Design review of a minibinder against the transcriptional regulator WhiB

Target sequence, WhiB or a domain of it: MLDSWRARAACQNVDPDLFFPVGTGAPALIQADEAKEICRGCPVREECLRWAMDDSRQVTGVWGGLREDERRALKRRDRRRADRAN

Starting binder, 92 residues: SEEEFRREFEEVDRQVEELQRLVDAVINSVSESDLSPRGKRAYQRLVSIFQKIGRADWLIAAGDLERAFELEREVLRMIPDFEESKAIVLSD

The two are predicted to dock like this:
């Protein structure tokens, strides 16, 4: 059965390939910015990002308004904060 | 049973995640503009595989696990196409 946040996602009516830019150059960054704009208008953006940030998951592309590299950087920062708190 | 489906799906998904890393590595190791026409076609086959993997993740997020499983199994059947395309791209 579908999760309720997925039913409300703004990206369901958009070509999913937009969210999976290929390469490292300017065209890929421009495509990622287009995908991020759609995510900014999404009522379930935070739930989407939380799903993509799950440690059991290694998804590529733009999820919840962040590129893969941005999510990896955020995970590293959170891990460092957890280590200092111990 | 649902337990058996979930176990089989997780195993297939693990293999697809590994293939995803391999495809990504090849795509990022070259510039498409530098390739011959044959190399460009092989590169585009790699892009197609990469994007199918992305679509499978999108189906998982949508909760459509049966379609995601079908697509991931299709991706694994494309491993020979990946190896051929990789050889063409890297030898170009």
């Amino acid at each position: 059965m579908l999760d309720s946040w997925r039913a409300r996602a703004a990206c369901q009516n958009v070509d999913p390939d937009l969210f999976f830019p290929v390469g490292t150059g300017a065209p890929a960054l421009i495509q990622a910015d287009e995908a991020k704009e759609i995510c900014r208008g999404c009522p379930v953006r935070e739930e989407c990002l939380r799903w993509a940030m799950d440690d059991s998951r290694q998804v590529t592309g733009v999820w919840g308004g962040l590129r893969e590299d941005e999510r990896r950087a955020l995970k590293r920062r959170d891990r460092r904060r957890a280590d200092r708190a111990n | 049973s649902e337990e058996e489906f979930r176990r089989e799906f997780e195993e297939v998904d693990r293999q697809v995640e590994e293939l995803q890393r391999l495809v990504d590595a090849v795509i990022n190791s070259v510039s498409e503009s530098d390739l011959s026409p044959r190399g460009k076609r092989a590169y585009q086959r790699l892009v197609s595989i990469f994007q199918k993997i992305g679509r499978a993740d999108w189906l998982i997020a949508a909760g459509d696990l049966e379609r995601a499983f079908e697509l991931e199994r299709e991706v694994l059947r494309m491993i020979p196409d990946f190896e051929e395309s990789k050889a063409i791209v890297l030898s170009d």

The site on WhiB combined a hydrophobic loop around Val22, an acidic edge at Asp15 and Asp17, and an aromatic patch at Trp51 and Trp63. The binder lay across these mainly with its second helix, while its first helix reached target Val22 and Thr60. All structures and changes in binding described here were computed, not measured. Each variant was compared with the parent sequence, meaning the best design up to that point.

Gly54Met placed a long side chain in the binder's second helix, where the glycine had only grazed target Phe20. Predicted binding moved downward, and the variant could not be placed reliably on the target. The helix probably passed too close to WhiB here to leave room for methionine.

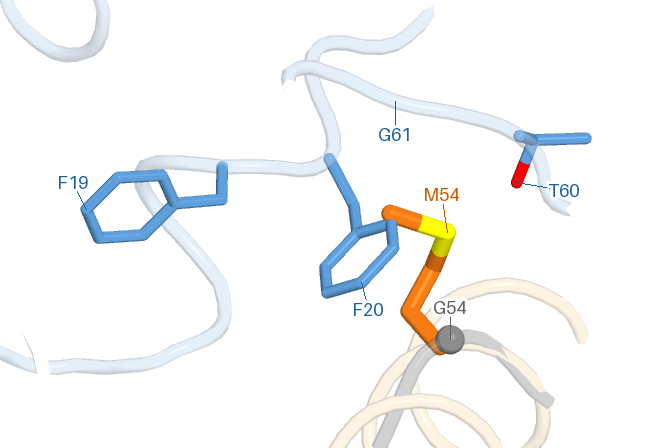
Gly54Met laid onto the parent's pose near target Phe19, Phe20 and Thr60, with the old residue gray, the new one orange and target residues blue. These views use one predicted model apiece and draw its polar contacts as dashes; some don't hold up in repeat predictions, and the text doesn't count them.

Trp58Gln, one turn along, replaced a ring that had rested against target Cys11 and Pro16. As a result, predicted affinity was lost. No dependable bound arrangement emerged, but a polar amide was likely a poor substitute for the nonpolar surface covering these residues.

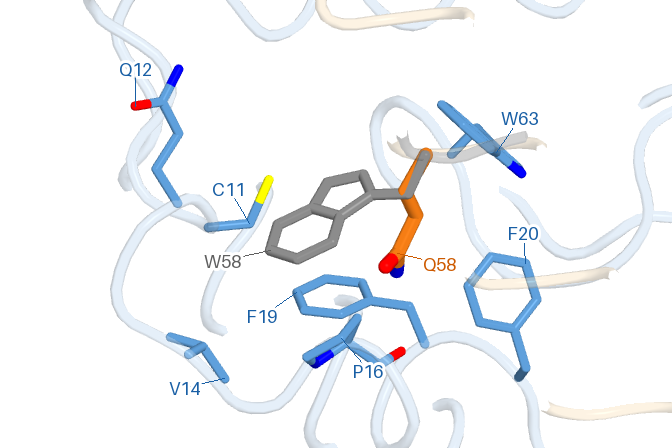
Trp58Gln laid onto the parent's pose, with target Cys11, Pro16, Phe20 and Trp63.

Val47Ala trimmed a second-helix side chain that touched target Val22. Relative to the parent sequence, modelled affinity was raised greatly, and the edit was carried forward. Alanine kept the Val22 contact, and binder Tyr43 now joined it. Binder Phe50 also reached target Phe20, and binder Gln51 gained a hydrogen bond to the backbone of target Asp17. The smaller residue may have let the helix settle closer, improving the fit of its neighbours.

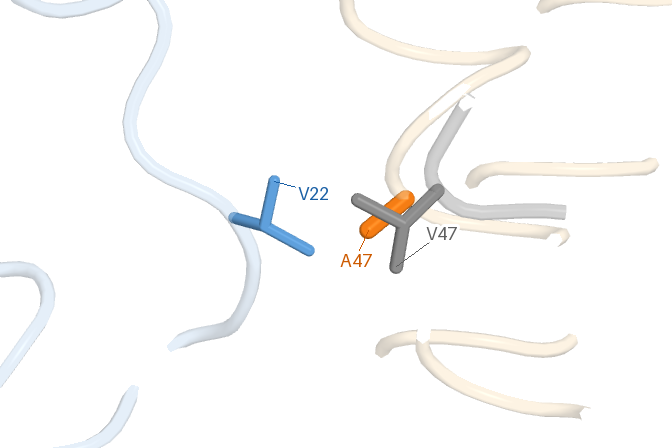
Val47Ala beside target Val22.

Arg55Ile removed a positive charge from the second helix, where arginine had formed salt bridges with target Asp15 and Asp17 and leaned on Pro16. The direction of predicted binding was downward. Isoleucine merely brushed target Pro16, Asp17 and Phe20, while binder Phe50 lost Phe20 and binder Gln51 lost its hold on Asp17. The salt bridges seemed to help seat this whole stretch of helix.

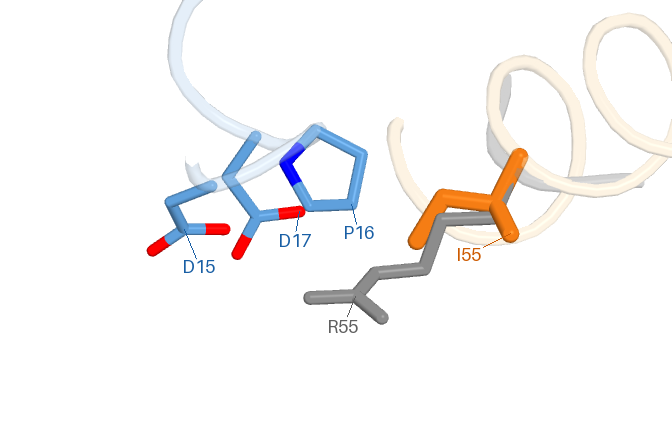
Arg55Ile with target Asp15, Pro16 and Asp17.

Arg55Glu reversed the charge that had paired with the same target aspartates. Much of the predicted affinity was lost as a result. Glutamate sat near target Asp17, probably adding repulsion to the loss of the salt bridges. A new hydrogen bond between binder Arg21 and target Gln58 did not make up the difference.

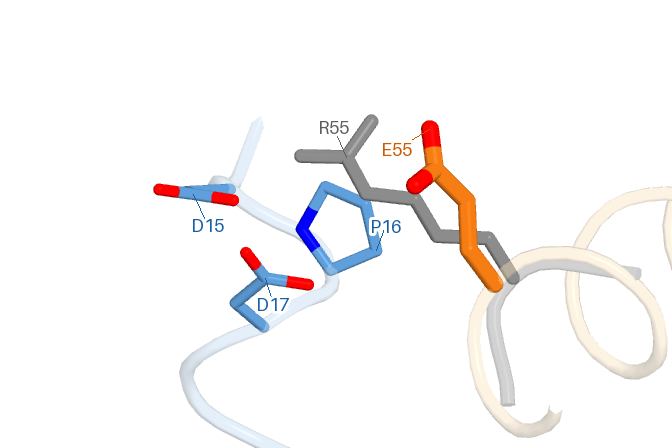
Arg55Glu with target Asp15, Pro16 and Asp17.

Ala61Val enlarged a residue near the end of the second helix, which had nestled against target Trp51 and Trp63 and hydrogen-bonded through its backbone to target Arg6. Compared with the parent sequence, expected affinity was lowered. Valine kept those interactions and added packing with target Trp5 and Arg6, so the contacts did not explain the decline. Crowding, or valine's weaker preference for helices, may have contributed.

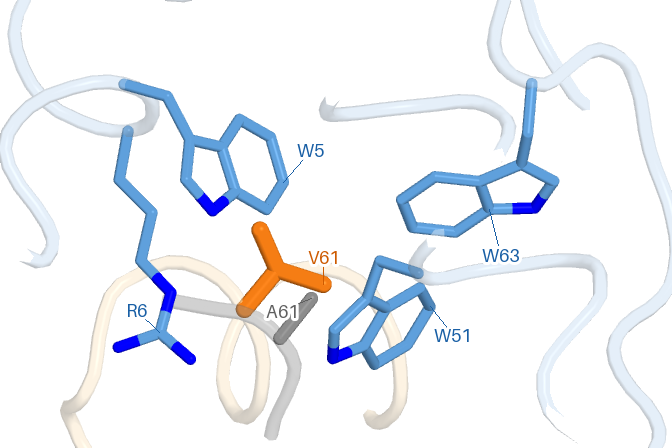
Ala61Val among target Trp5, Arg6, Trp51 and Trp63.

Phe50Arg put a charge in place of the second-helix ring that lay against target Phe20, Val22 and Thr60. Computed binding went sharply downward, and the binder's position became uncertain. The likely cost was both the loss of aromatic packing and the burial of a charge against a largely nonpolar surface.

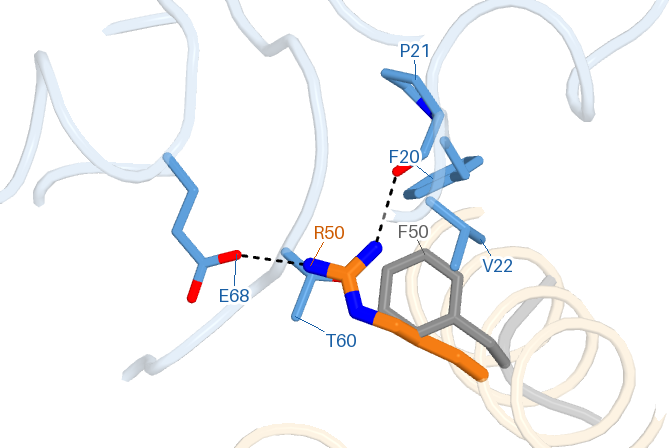
Phe50Arg with target Phe20, Pro21, Val22, Thr60 and Glu68.

Gln51Asp altered the adjacent binder residue, which had hydrogen-bonded to the backbone of target Asp17 and Phe20 and touched Asp17 and Val22. The edit brought a large loss of predicted affinity. It left no trustworthy complex to inspect, but aspartate was presumably ill suited here: it is shorter, lacks the amide's hydrogen-bond donor, and would bring negative charge toward an acidic edge.

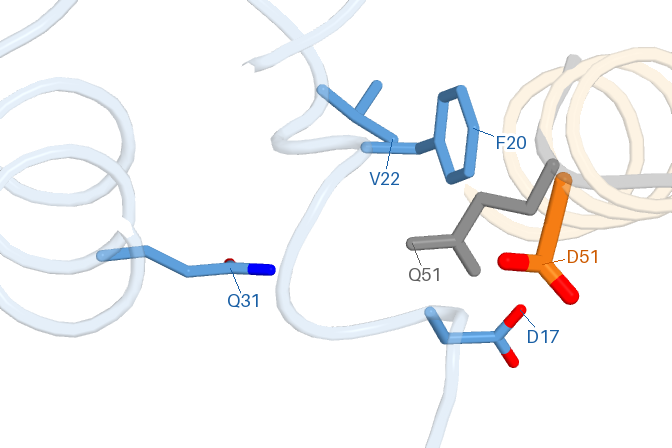
Gln51Asp laid onto the parent's pose, with target Asp17, Phe20 and Val22.

Arg55Met exchanged the arginine bridging target Asp15 and Asp17 for a long, flexible, neutral side chain. Against the parent sequence, modelled affinity was lowered greatly, with no well-defined binding mode. Together with the isoleucine and glutamate variants, this suggested that the position needed positive charge and that length alone was not enough. Why methionine fared worse than isoleucine was unclear.

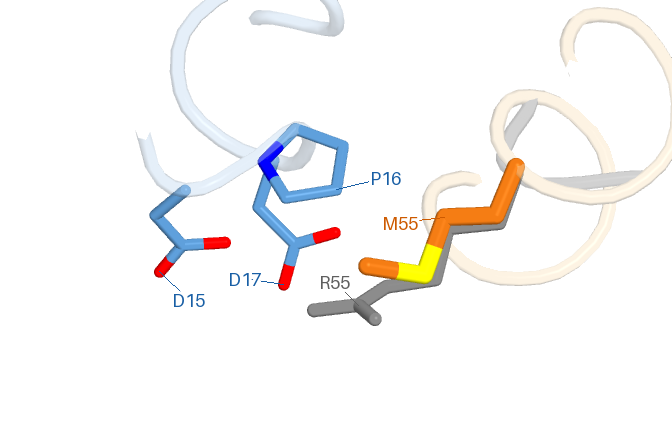
Arg55Met laid onto the parent's pose, with target Asp15, Pro16 and Asp17.

Gly63Ala added a methyl group in the binder loop after the second helix, where glycine had made only glancing contact with target Met1. Predicted binding turned steeply downward, and the binder had no reliable placement. So slight a contact could hardly account for this. Glycine can adopt backbone angles that are costly for other residues, and the turn may have depended on them.

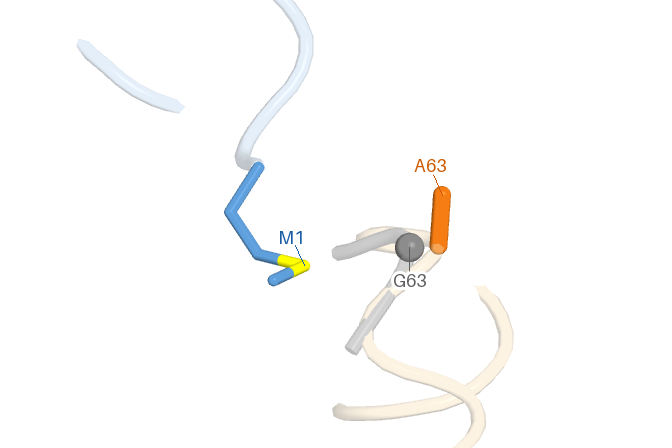
Gly63Ala laid onto the parent's pose, near target Met1.

Gln51Asn kept the amide that had bonded to the backbone of target Asp17 and Phe20, but shortened its side chain by one carbon. In consequence, a great deal of computed affinity was lost. Asparagine scarcely reached target Asp17, Phe20 and Val22. Since the neutral and the acidic replacement both did badly, their shared lack of reach was the simplest explanation.

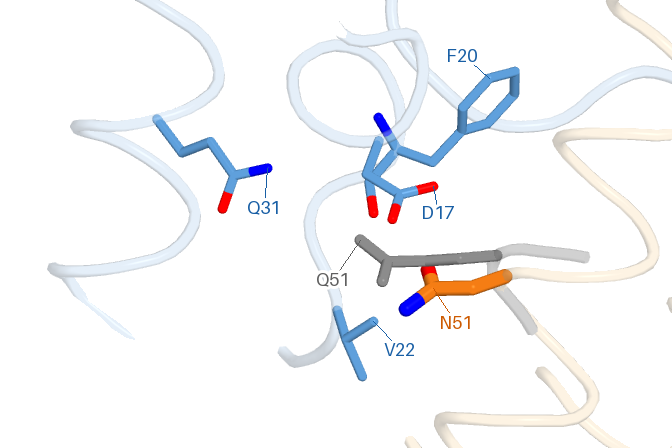
Gln51Asn with target Asp17, Phe20, Val22 and Gln31.

Asp24Gln neutralized a residue in the binder's first helix that had sat close to the similarly charged target Glu68. Relative to the parent sequence, predicted affinity was raised, and the edit was kept alongside Val47Ala. Glutamine formed a hydrogen bond with Glu68. Trading repulsion for a polar contact apparently outweighed the loss of binder Gln51's bond to the backbone of target Asp17.

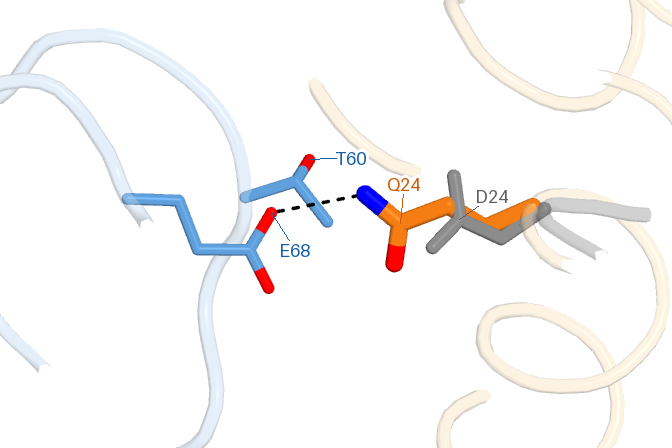
Asp24Gln with target Thr60 and Glu68.

Ser33Glu introduced a charge in the binder loop between the first two helices, where serine had no lasting contact with WhiB. Predicted binding showed no clear movement, and the edit was not retained. Glutamate likewise found no steady partner, probably because this position lay away from the site.

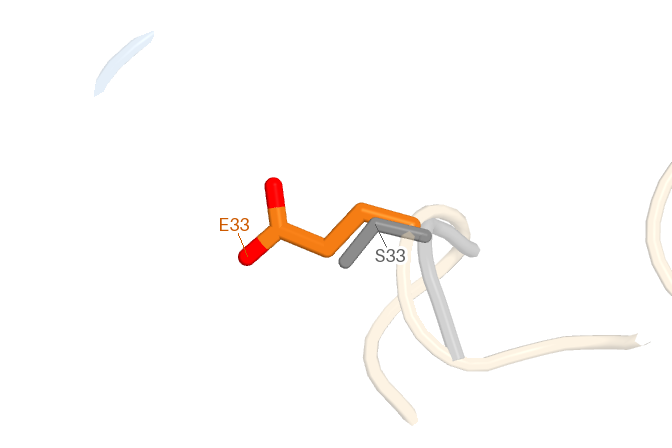
Ser33Glu, with no target residue near enough to be drawn.

Ile60Gln made a polar residue of a second-helix isoleucine that rested on target Trp51. Expected affinity was neither appreciably gained nor lost, and the parent sequence kept isoleucine. Glutamine still lay against Trp51, although binder Trp58 lost contact with target Trp63. The position seemed tolerant, perhaps because glutamine's methylene groups could supply similar packing.

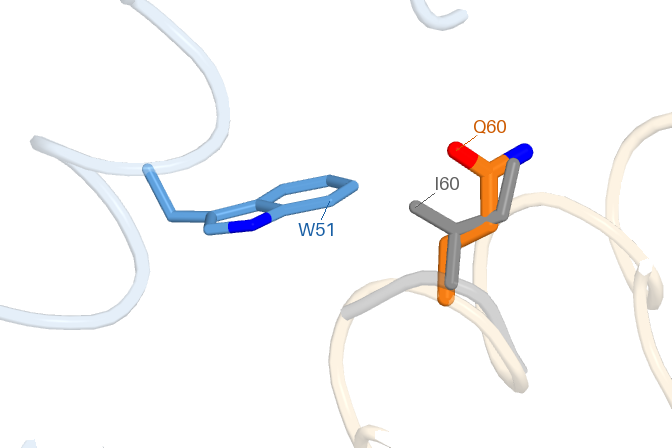
Ile60Gln beside target Trp51.

Asn28Leu placed a hydrophobic residue in the first helix, where asparagine had skimmed target Gly23 and Thr24. Set against the parent sequence, modelled affinity was lowered. Leucine made the same faint contacts, which left the result unexplained. It may simply have added nonpolar surface with no pocket to receive it.

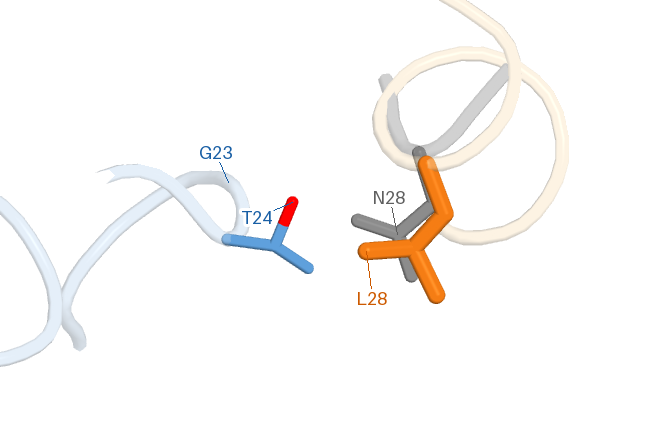
Asn28Leu near target Gly23 and Thr24.

Trp58Met replaced the second-helix ring that, in the parent sequence, touched target Cys11, Gln12, Pro16, Phe20 and Trp63. Predicted binding moved upward, and the edit was carried forward. Methionine gave up Cys11 and Gln12 but stayed against Pro16, Phe20 and Trp63. A flexible nonpolar chain may have fitted there more comfortably than a rigid indole. The decline with the similarly sized glutamine, though in an earlier parent sequence, suggested that hydrophobic character mattered as well as size.

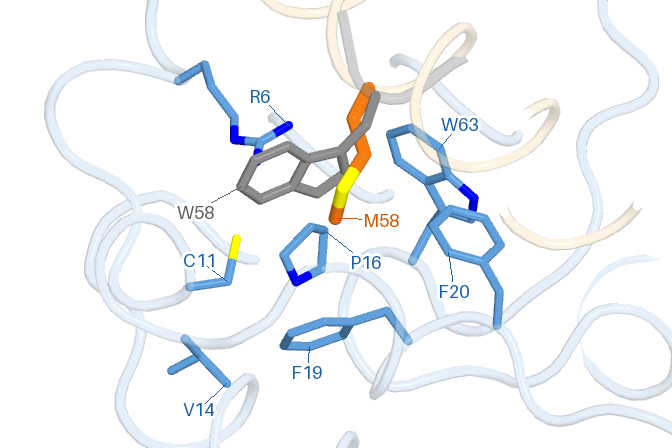
Trp58Met with target Cys11, Pro16, Phe20 and Trp63.

The best design overall combined Val47Ala, Asp24Gln and Trp58Met. Its predicted binding was far better than that of the starting binder, and its interface was modelled with confidence.

Final binder: SEEEFRREFEEVDRQVEELQRLVQAVINSVSESDLSPRGKRAYQRLASIFQKIGRADMLIAAGDLERAFELEREVLRMIPDFEESKAIVLSD

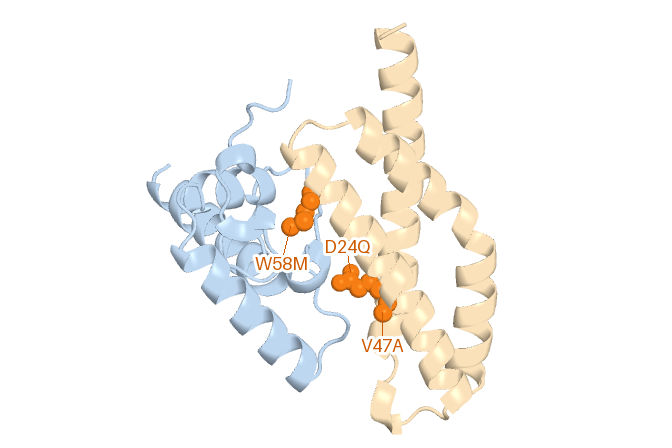
The whole final complex, with the target pale blue, the binder pale orange and the side chains that differ from the start shown as orange spheres.

The predictions favored a binder whose second helix lay close along WhiB, with small residues where space appeared tight. These were alanine at binder position 47 against target Val22, glycine at 54 near target Phe20, and alanine at 61 against the target's tryptophans. A larger residue did worse at each. Between them, the favored side chains were nonpolar: phenylalanine at binder position 50 over target Phe20, Val22 and Thr60, and methionine at 58 over target Pro16, Phe20 and Trp63.

The polar contacts appeared to depend on both charge and reach. The predictions preferred arginine at binder position 55, paired with target Asp17, and glutamine at 51, long enough to bond to the backbone of target Asp17 and Phe20. A neutral glutamine at binder position 24 suited target Glu68. Binder positions 33 and 60 tolerated the polar replacements tried. The changes to avoid, on these predictions, were acidic residues facing target Asp17 or Glu68 and, on the binder, a shorter side chain at 51, loss of the positive charge at 55, polar residues at 50 or 58, leucine at 28, and replacement of the loop glycine at 63.